# Side-chain substitutions in a minibinder against Clostridium ComF

The target is competence protein ComF from Clostridium, or possibly one domain of it: MGNGVIKYIKYILKCVLNLIYSTGEKCILCGKNLEEGKVLCTNCIRDIKVCNNVVKLTHENYIFNCYSSVYYSGNVKELILKLKYKSEFISGKAFINYMMDTIDIHHIKFDIITYVPSSKKALKERGYNQGEYLAKLVAEKTNKKVVKVLEKSKKTKDQIGLTKNQRWENLKNSFKCVDINKIQGKNILLVDDVLTTGATTFYCSKEMILNGAKDVSILTVAKSTL

The starting design is a minibinder of 90 residues: SFIDKLKNAAPELIRLINVVEAVVATGIDEEFYELQVPLLKKLLRHVRDLIEALEKGEASKKEIREMKRKIANTAELALFKAEIFEFENN

Predicted structure:
Amino acid sequence: MGNGVIKYIKYILKCVLNLIYSTGEKCILCGKNLEEGKVLCTNCIRDIKVCNNVVKLTHENYIFNCYSSVYYSGNVKELILKLKYKSEFISGKAFINYMMDTIDIHHIKFDIITYVPSSKKALKERGYNQGEYLAKLVAEKTNKKVVKVLEKSKKTKDQIGLTKNQRWENLKNSFKCVDINKIQGKNILLVDDVLTTGATTFYCSKEMILNGAKDVSILTVAKSTL
Amino acid sequence: SFIDKLKNAAPELIRLINVVEAVVATGIDEEFYELQVPLLKKLLRHVRDLIEALEKGEASKKEIREMKRKIANTAELALFKAEIFEFENN
């Protein structure tokens, strides 16, 4: 009964999207006309600095590999800001091929995909979790499932004026697992948009390991220079 | 034509909204369906705005592009939430 209404919602929304996209696609940054299926023009792509980088996040005797596809600069920064703060949902589609290249280059193995949880404030302001959206795009390409397994368990302090060590302490114990049975013995891909200090993804990963995950690999779209 | 197809989409969105509002009245999966209604109504408003702009012919190419982006972003968000809800209930 409810499945029929959800399918009807999806059908109508896909028809509207197909209609809008059928009028010719424009580069979401500069407005230049594009071939079908593209989000960015060649000139805007040239400004994207690919890294396919890996950083080992080492803290409290835990080590996690964090993979990043591109540097957080120029057009990448603008696209992430559009996704994060301007609800330009399509900006996230620009990144999927870069993220898939990173997965392929590093042979990242995983059974399920999850994402860094948003605060209640961020969800209220944006209406969605951008990490969840990026995770869904990866799931579609890899035929893996996205599972909500984390939530934020306490309010964090404002990070302005904090040292690097103070930022890490501020995030300690900030996350808890939900649906623990879904992560038991699983290799998990944790998705987020930007790697900065890595504290958030570290404590998310630690929490999942403590609750029975076999392994956690972290994938971000971008790497910020510290 | 694009405008004719767009004009045909508006009544389909109205019918969809009526169906979803009827489901809200039943209380089934209330959290999901109650959040879908405002997204679908926002989508209908953006579609109507674009229809009006195309009929008047006074909007710039940039303004039309922005209106198309509003439609796409709203529809993508509503679709994303529907896909997540469907996945979580399997």

The site has two parts. The target's N-terminal helix presents a hydrophobic surface, including V5, I9, I12, L13, L17 and I20, which the binder's three helices meet. The binder's third helix also crosses a mixed surface, where target aromatics Y21, F89 and Y128 lie among charged residues such as K93, E132 and K136.

All structures and outcomes here are computed, with each effect judged from a predicted interface and nothing measured in the laboratory. Each mutant is made from, and compared with, the best design so far, called the current lead.

## V19H, K68Q, I71W and E76K

In the starting binder, V19 touches target V5 and Y8, K68 hydrogen-bonds to target T23, and K68 and I71 both meet target I20. Binder E76 lies against target L17 and F89, with a hydrogen bond to Y21 and a salt bridge to K93.

The mutant ranks far lower and is dropped. It cannot be placed on the target with confidence, so its contacts are unknown. Charge reversal beside target K93 is a plausible cause, but any of the four substitutions could contribute.

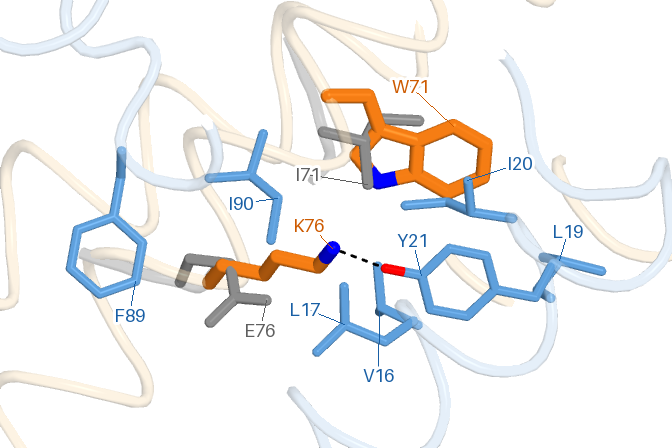
E76K and I71W near target L17, I20, Y21 and F89, with old side chains gray, new ones orange and target residues blue. Dashes in these pictures mark polar contacts in a single prediction; the text follows the consensus of the predictions, so the two can differ.

## F80L and F87W

Both phenylalanines sit on binder helix 3. F80 contacts target F89, E132, Y133 and K136, while F87 reaches only target K145.

Together the substitutions are expected to enhance affinity greatly, and the mutant becomes the current lead. Leucine keeps the old contacts except target F89, and tryptophan spreads across target K136, A139, K145 and V146. The broad indole probably buries more nonpolar surface, including the lysines' hydrocarbon stems, although neither substitution is tested alone.

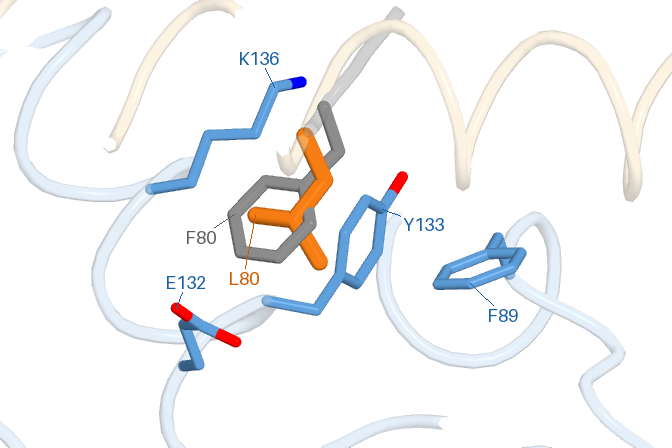
F80L among target F89, E132, Y133 and K136.

## L13F, V20L, L77I and E86H

On binder helix 1, L13 touches target I12 and V20 touches target I9. On helix 3, L77 rests against target F89 and Y128, and E86 meets target I6 while pairing with target K10.

The set is predicted to be harmless but offers no gain, so the lead stands. F13 adds target V16, L20 and I77 keep the same partners, and H86 loses the salt bridge. Binder V19 and V23 lose their contacts, so gains and losses may cancel.

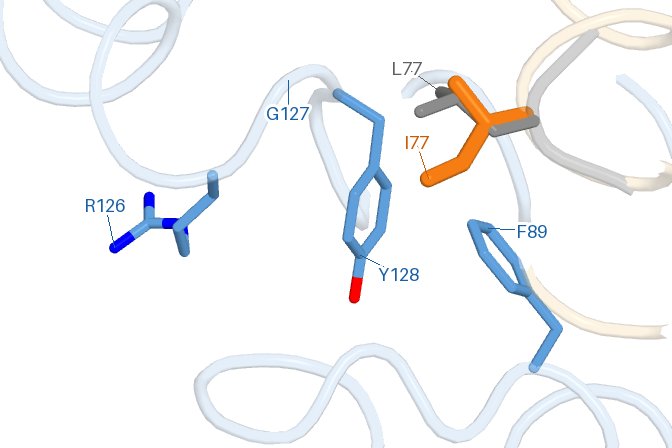
L77I beside target F89 and Y128.

## F2L, I71Y, E76L and I84R

Binder F2 covers target L19, I20 and T23, I71 meets target I20, and I84 lies against target E132 and V146. In this lead, binder E76 bonds to target Y21, K93 and K136.

A large loss of affinity is predicted, and the mutant is discarded. L76 gives up every polar bond, and L2 only grazes the target. Y71 gains a hydrogen bond to the backbone of target V16, and R84 pairs with target E132 but approaches the like charge of K148. The new bonds apparently cannot repay the losses.

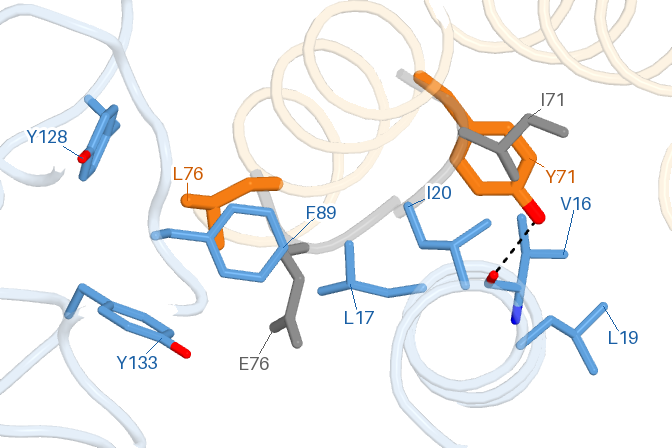
E76L and I71Y with target V16, I20, F89 and Y128.

## I84M

Near the end of binder helix 3, I84 touches target E132 and V146.

This single substitution ranks higher and is carried forward. Methionine keeps both partners and also reaches target Y115, while binder E76 gains a hydrogen bond to target Y133. A longer, unbranched side chain probably follows this surface better than the stiffer isoleucine, and does so without adding charge.

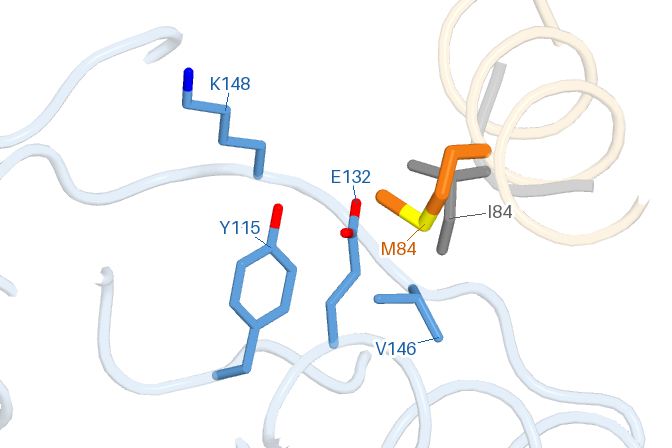
I84M near target Y115, E132 and V146.

## F2V, Y33F, L43I and N90Q

Binder F2 contacts target L19, I20 and T23. On helix 2, Y33 hydrogen-bonds to the backbone of target G2, and L43 skims target L13 and V16. The backbone of the binder's terminal N90 bonds to target K145.

The ranking hardly moves, and the lead is retained. V2 keeps only target T23, I43 remains marginal, and Q90 has no stable partner. F33 loses the hydrogen bond but lies against target G2, V5, I6 and I9, which may compensate.

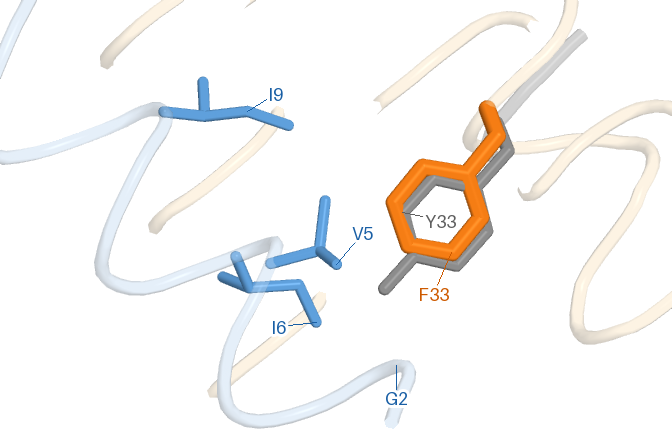
Y33F beside target G2, V5, I6 and I9.

## R15V, F32A, A75W and E86Q

Binder R15 brushes target Y8, F32 touches target I9, and A75 faces target L17. Binder E86 forms its salt bridge with target K10.

The combination is predicted to be very harmful and is not kept. V15 stays peripheral, A32 loses steady contact, and Q86 holds target K10 by a hydrogen bond instead. W75 touches target L13, V16 and L17, but more contact need not mean a better fit. Tryptophan may crowd a space suited to alanine, and removing the F32 ring may leave a gap.

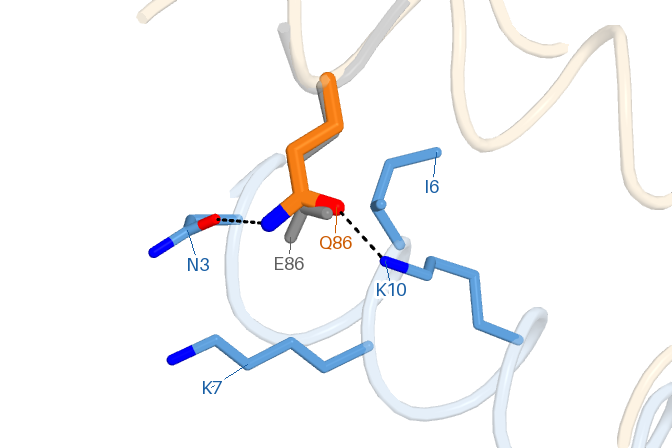
E86Q near target I6 and K10.

## L40Y and E76F

L40, on binder helix 2, scarcely reaches target L13. Binder E76 now hydrogen-bonds to target Y21 and Y133 and pairs with target K93 and K136.

This mutant ranks far below the current lead, which stays. Y40 finds target I9, and F76 still lies against target L17, F89 and Y133 but makes no polar bonds. Despite its aromatic lining, the pocket seems to prefer a carboxylate that satisfies its hydroxyls and lysines, though L40Y may share the blame.

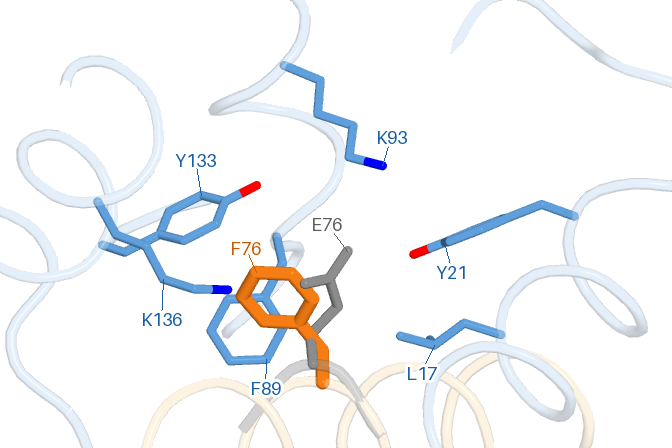
E76F among target Y21, F89, K93, Y133 and K136.

## E12Q, P38S, K42E and M84I

Binder E12 lightly touches target Y8 and I12, while P38 and K42 on helix 2 have no lasting target contact. Binder M84 meets target Y115, E132 and V146.

These substitutions are expected to reduce affinity and are left behind. Q12 settles against target I12, S38 stays out of contact, and E42 grazes target R126. With isoleucine restored, the target Y115 contact and the bond from binder E76 to target Y133 both disappear. This mirrors I84M, making the reversion the likeliest cause.

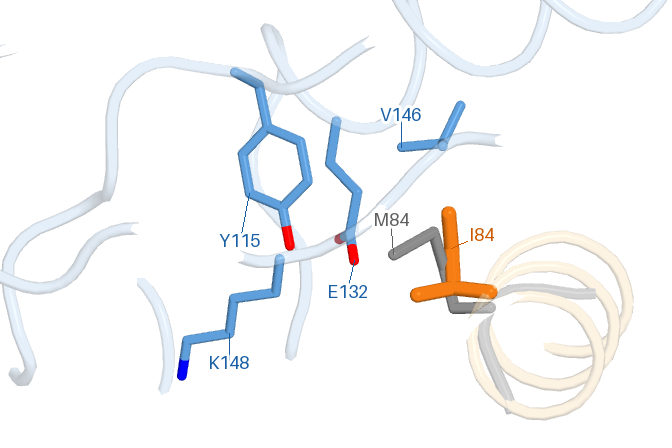
M84I with target Y115, E132 and V146.

## L13V and I71M

Binder L13 and I71 touch the target's N-terminal helix at I12 and I20, respectively.

Predicted affinity is essentially unchanged, as is the lead. The shorter V13 only brushes target I12 and V16, while M71 keeps target I20, which binder A72 now also meets. Both positions appear to tolerate modest changes in hydrophobic shape.

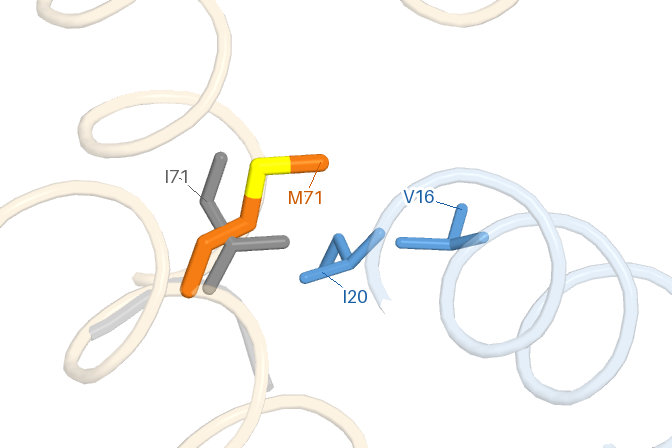
I71M beside target V16 and I20.

## F2Y, V23L, Y33M and Q36V

Binder F2 covers target L19, I20 and T23, and V23 and Y33 both meet target V5. Y33 also bonds to the backbone of target G2, while binder Q36 just reaches target I9.

The mutant ranks level with the current lead and does not replace it. Y2 retains only target T23, L23 and M33 keep target V5, and V36 remains marginal. As with Y33F, the hydrogen bond to target G2 seems dispensable.

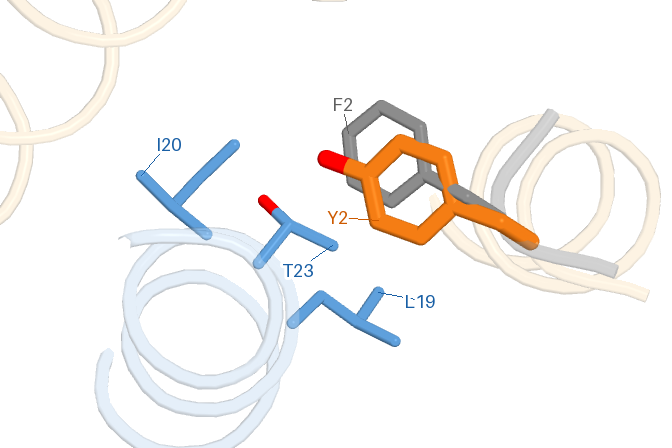
F2Y near target L19, I20 and T23.

## L43D and L80A

Binder L43 makes glancing contact with target L13 and V16, whereas L80 sits against target E132, Y133 and K136.

The pair is expected to reduce affinity sharply and is rejected. A80 touches target F89 and K136 but loses E132 and Y133, and binder E76, L79 and W87 all lose contact with target K136. D43 still grazes target L13. Alanine may be too small to support this patch, and aspartate may be costly in hydrophobic surroundings; the two effects cannot be separated.

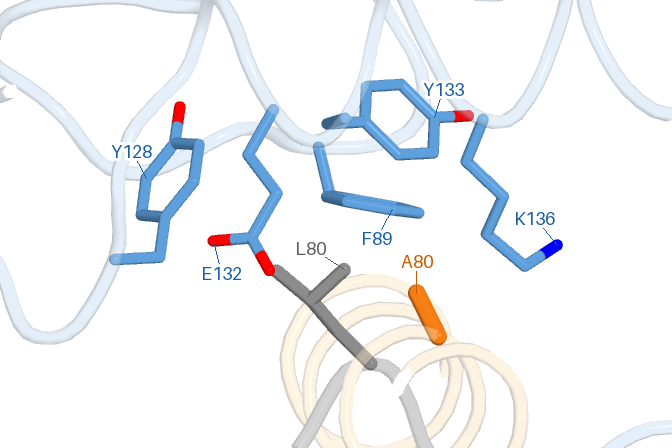
L80A among target F89, E132, Y133 and K136.

## I71V

I71, on binder helix 3, rests against target I20.

Shortening it by one carbon is predicted to be harmless, with no benefit, so the lead keeps isoleucine. Valine still reaches target I20 and no other contact changes, suggesting that the extra carbon contributes little.

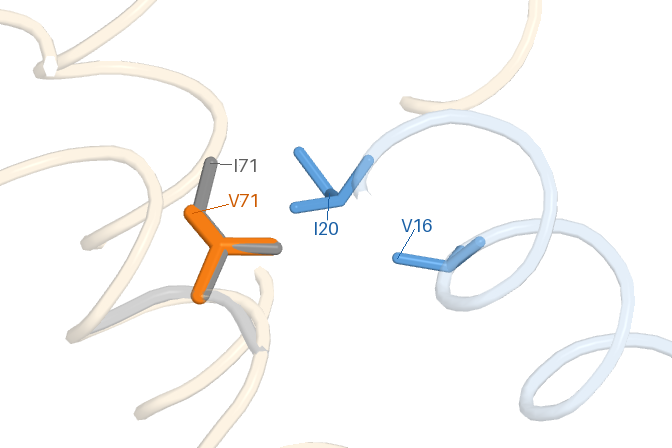
I71V with target V16 and I20.

## E76A and A78L

Binder E76 bonds to target Y21, K93, Y133 and K136, and nearby A78 faces target L13.

The mutant falls far in the ranking and is set aside. A76 retains only nonpolar contact with target L17 and F89, while L78 gains no new partner. Leucine might crowd the interface, but the lost polar network is the more consistent explanation. Mutants bearing lysine, leucine, phenylalanine or alanine at position 76 all rank far lower, though each carries other substitutions.

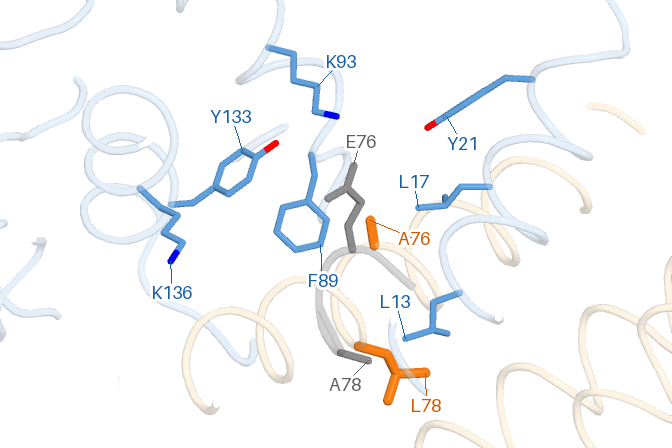
E76A and A78L near target L13, L17, Y21, F89 and K93.

## E86D

Binder E86 touches target I6 and forms a salt bridge with target K10.

No appreciable change in affinity is expected, and the lead stands. The shorter acid preserves both interactions. Elsewhere, binder E83 gains a salt bridge to target K10, while it and binder E76 lose theirs to target K136. These charge pairs seem able to rearrange at little cost.

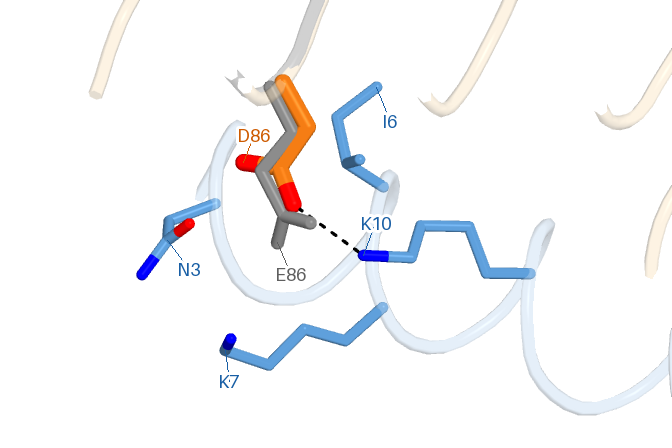
E86D beside target I6 and K10.

## E12G, R65Y, I71V and E83T

Binder E12 skims target Y8 and I12, R65 touches target K26, and I71 meets target I20. Binder E83 pairs with target K14 and K136 but also lies near the like-charged target E140.

The set is predicted to be helpful, and all four substitutions enter the current lead. G12, Y65 and V71 keep the same partners, while T83 touches only target K136. Removing an acid near target E140 and a base near target K26 may relieve repulsion. I71V is neutral alone, which points to the other three, but the contacts do not single one out.

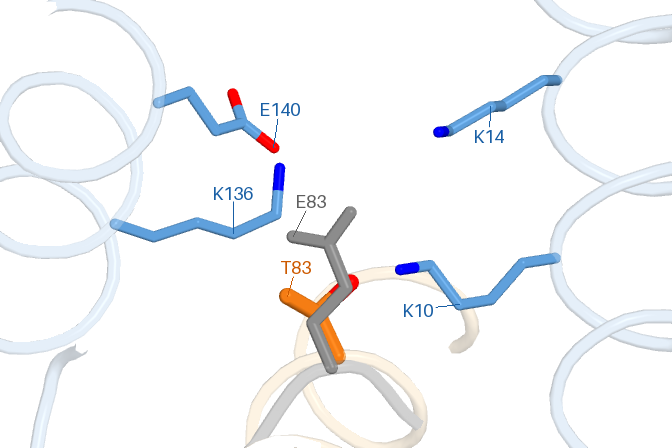
E83T among target K10, K14, K136 and E140.

## W87D

Binder W87 spans target K136, A139, K145 and V146.

On its own, this substitution is predicted to be very harmful, so tryptophan stays. Aspartate makes only faint contact with target K145, V146 and K182. The nearby lysines might seem to invite an acid, but the patch appears to reward broad nonpolar coverage, consistent with the earlier gain when F87W accompanies F80L.

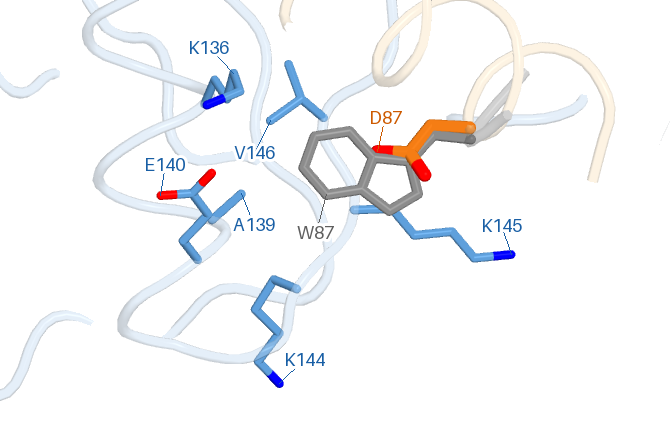
W87D near target K136, A139, K145 and V146.

## L16I

L16, on binder helix 1, lies against target Y8, I9 and I12.

The mutant ranks about the same and is not adopted. Isoleucine keeps target Y8 and I9 but loses I12, which binder L13 picks up, and binder V19 and V23 each shed some contact. This hydrophobic face apparently accommodates several similar arrangements.

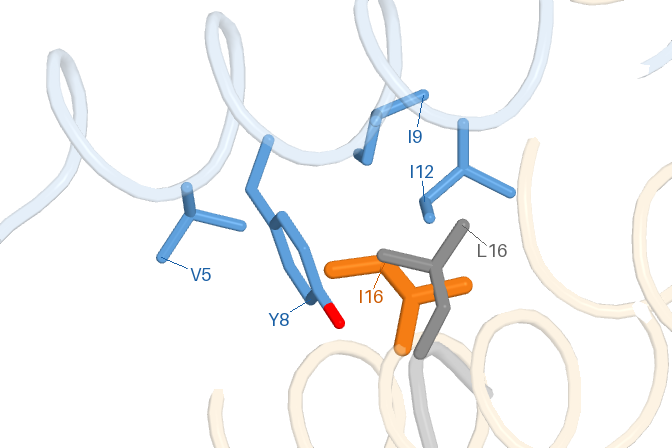
L16I beside target V5, Y8, I9 and I12.

## The resulting design

The best design overall carries E12G, R65Y, I71V, F80L, E83T, I84M and F87W, and ranks far higher than the start.

Its sequence is: SFIDKLKNAAPGLIRLINVVEAVVATGIDEEFYELQVPLLKKLLRHVRDLIEALEKGEASKKEIYEMKRKVANTAELALLKATMFEWENN

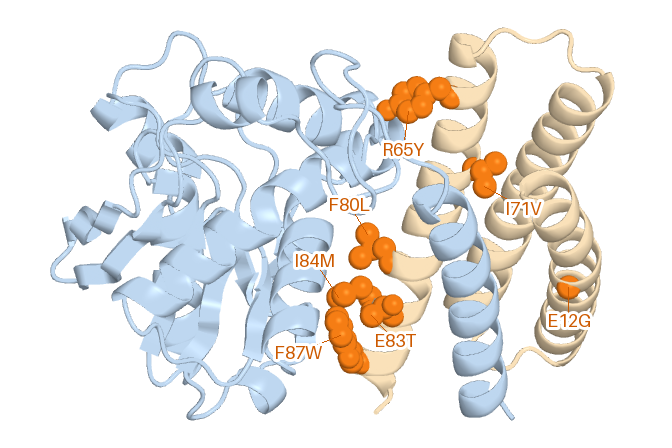
The final complex, with the target pale blue, the binder pale orange and side chains that differ from the start as orange spheres.

## What this target wants from a binder

The predictions favor an interface carried chiefly by binder helix 3. The clearest evidence, from single substitutions, supports tryptophan at 87 across target K136, A139, K145 and V146, and methionine over isoleucine at 84, beside target E132 and V146. Combined substitutions support glutamate at 76, bonded to target Y21 and K93, and leucine at 80. Uncharged residues at 65 and 83 are favored more tentatively.

Along the target's N-terminal helix, the models favor hydrophobic cover but are permissive about its shape: binder positions 2, 13, 16, 20, 23, 33 and 71 accept modest changes without gain. Position 86 takes either acid opposite target K10.

The changes to avoid are aspartate at 87 and, on repeated but less direct evidence, loss of the carboxylate at 76. Bulk at 75 or 78, alanine at 32 or 80, and aspartate at 43 also warrant caution, since each appears, alongside other substitutions, in a mutant predicted to bind much more weakly.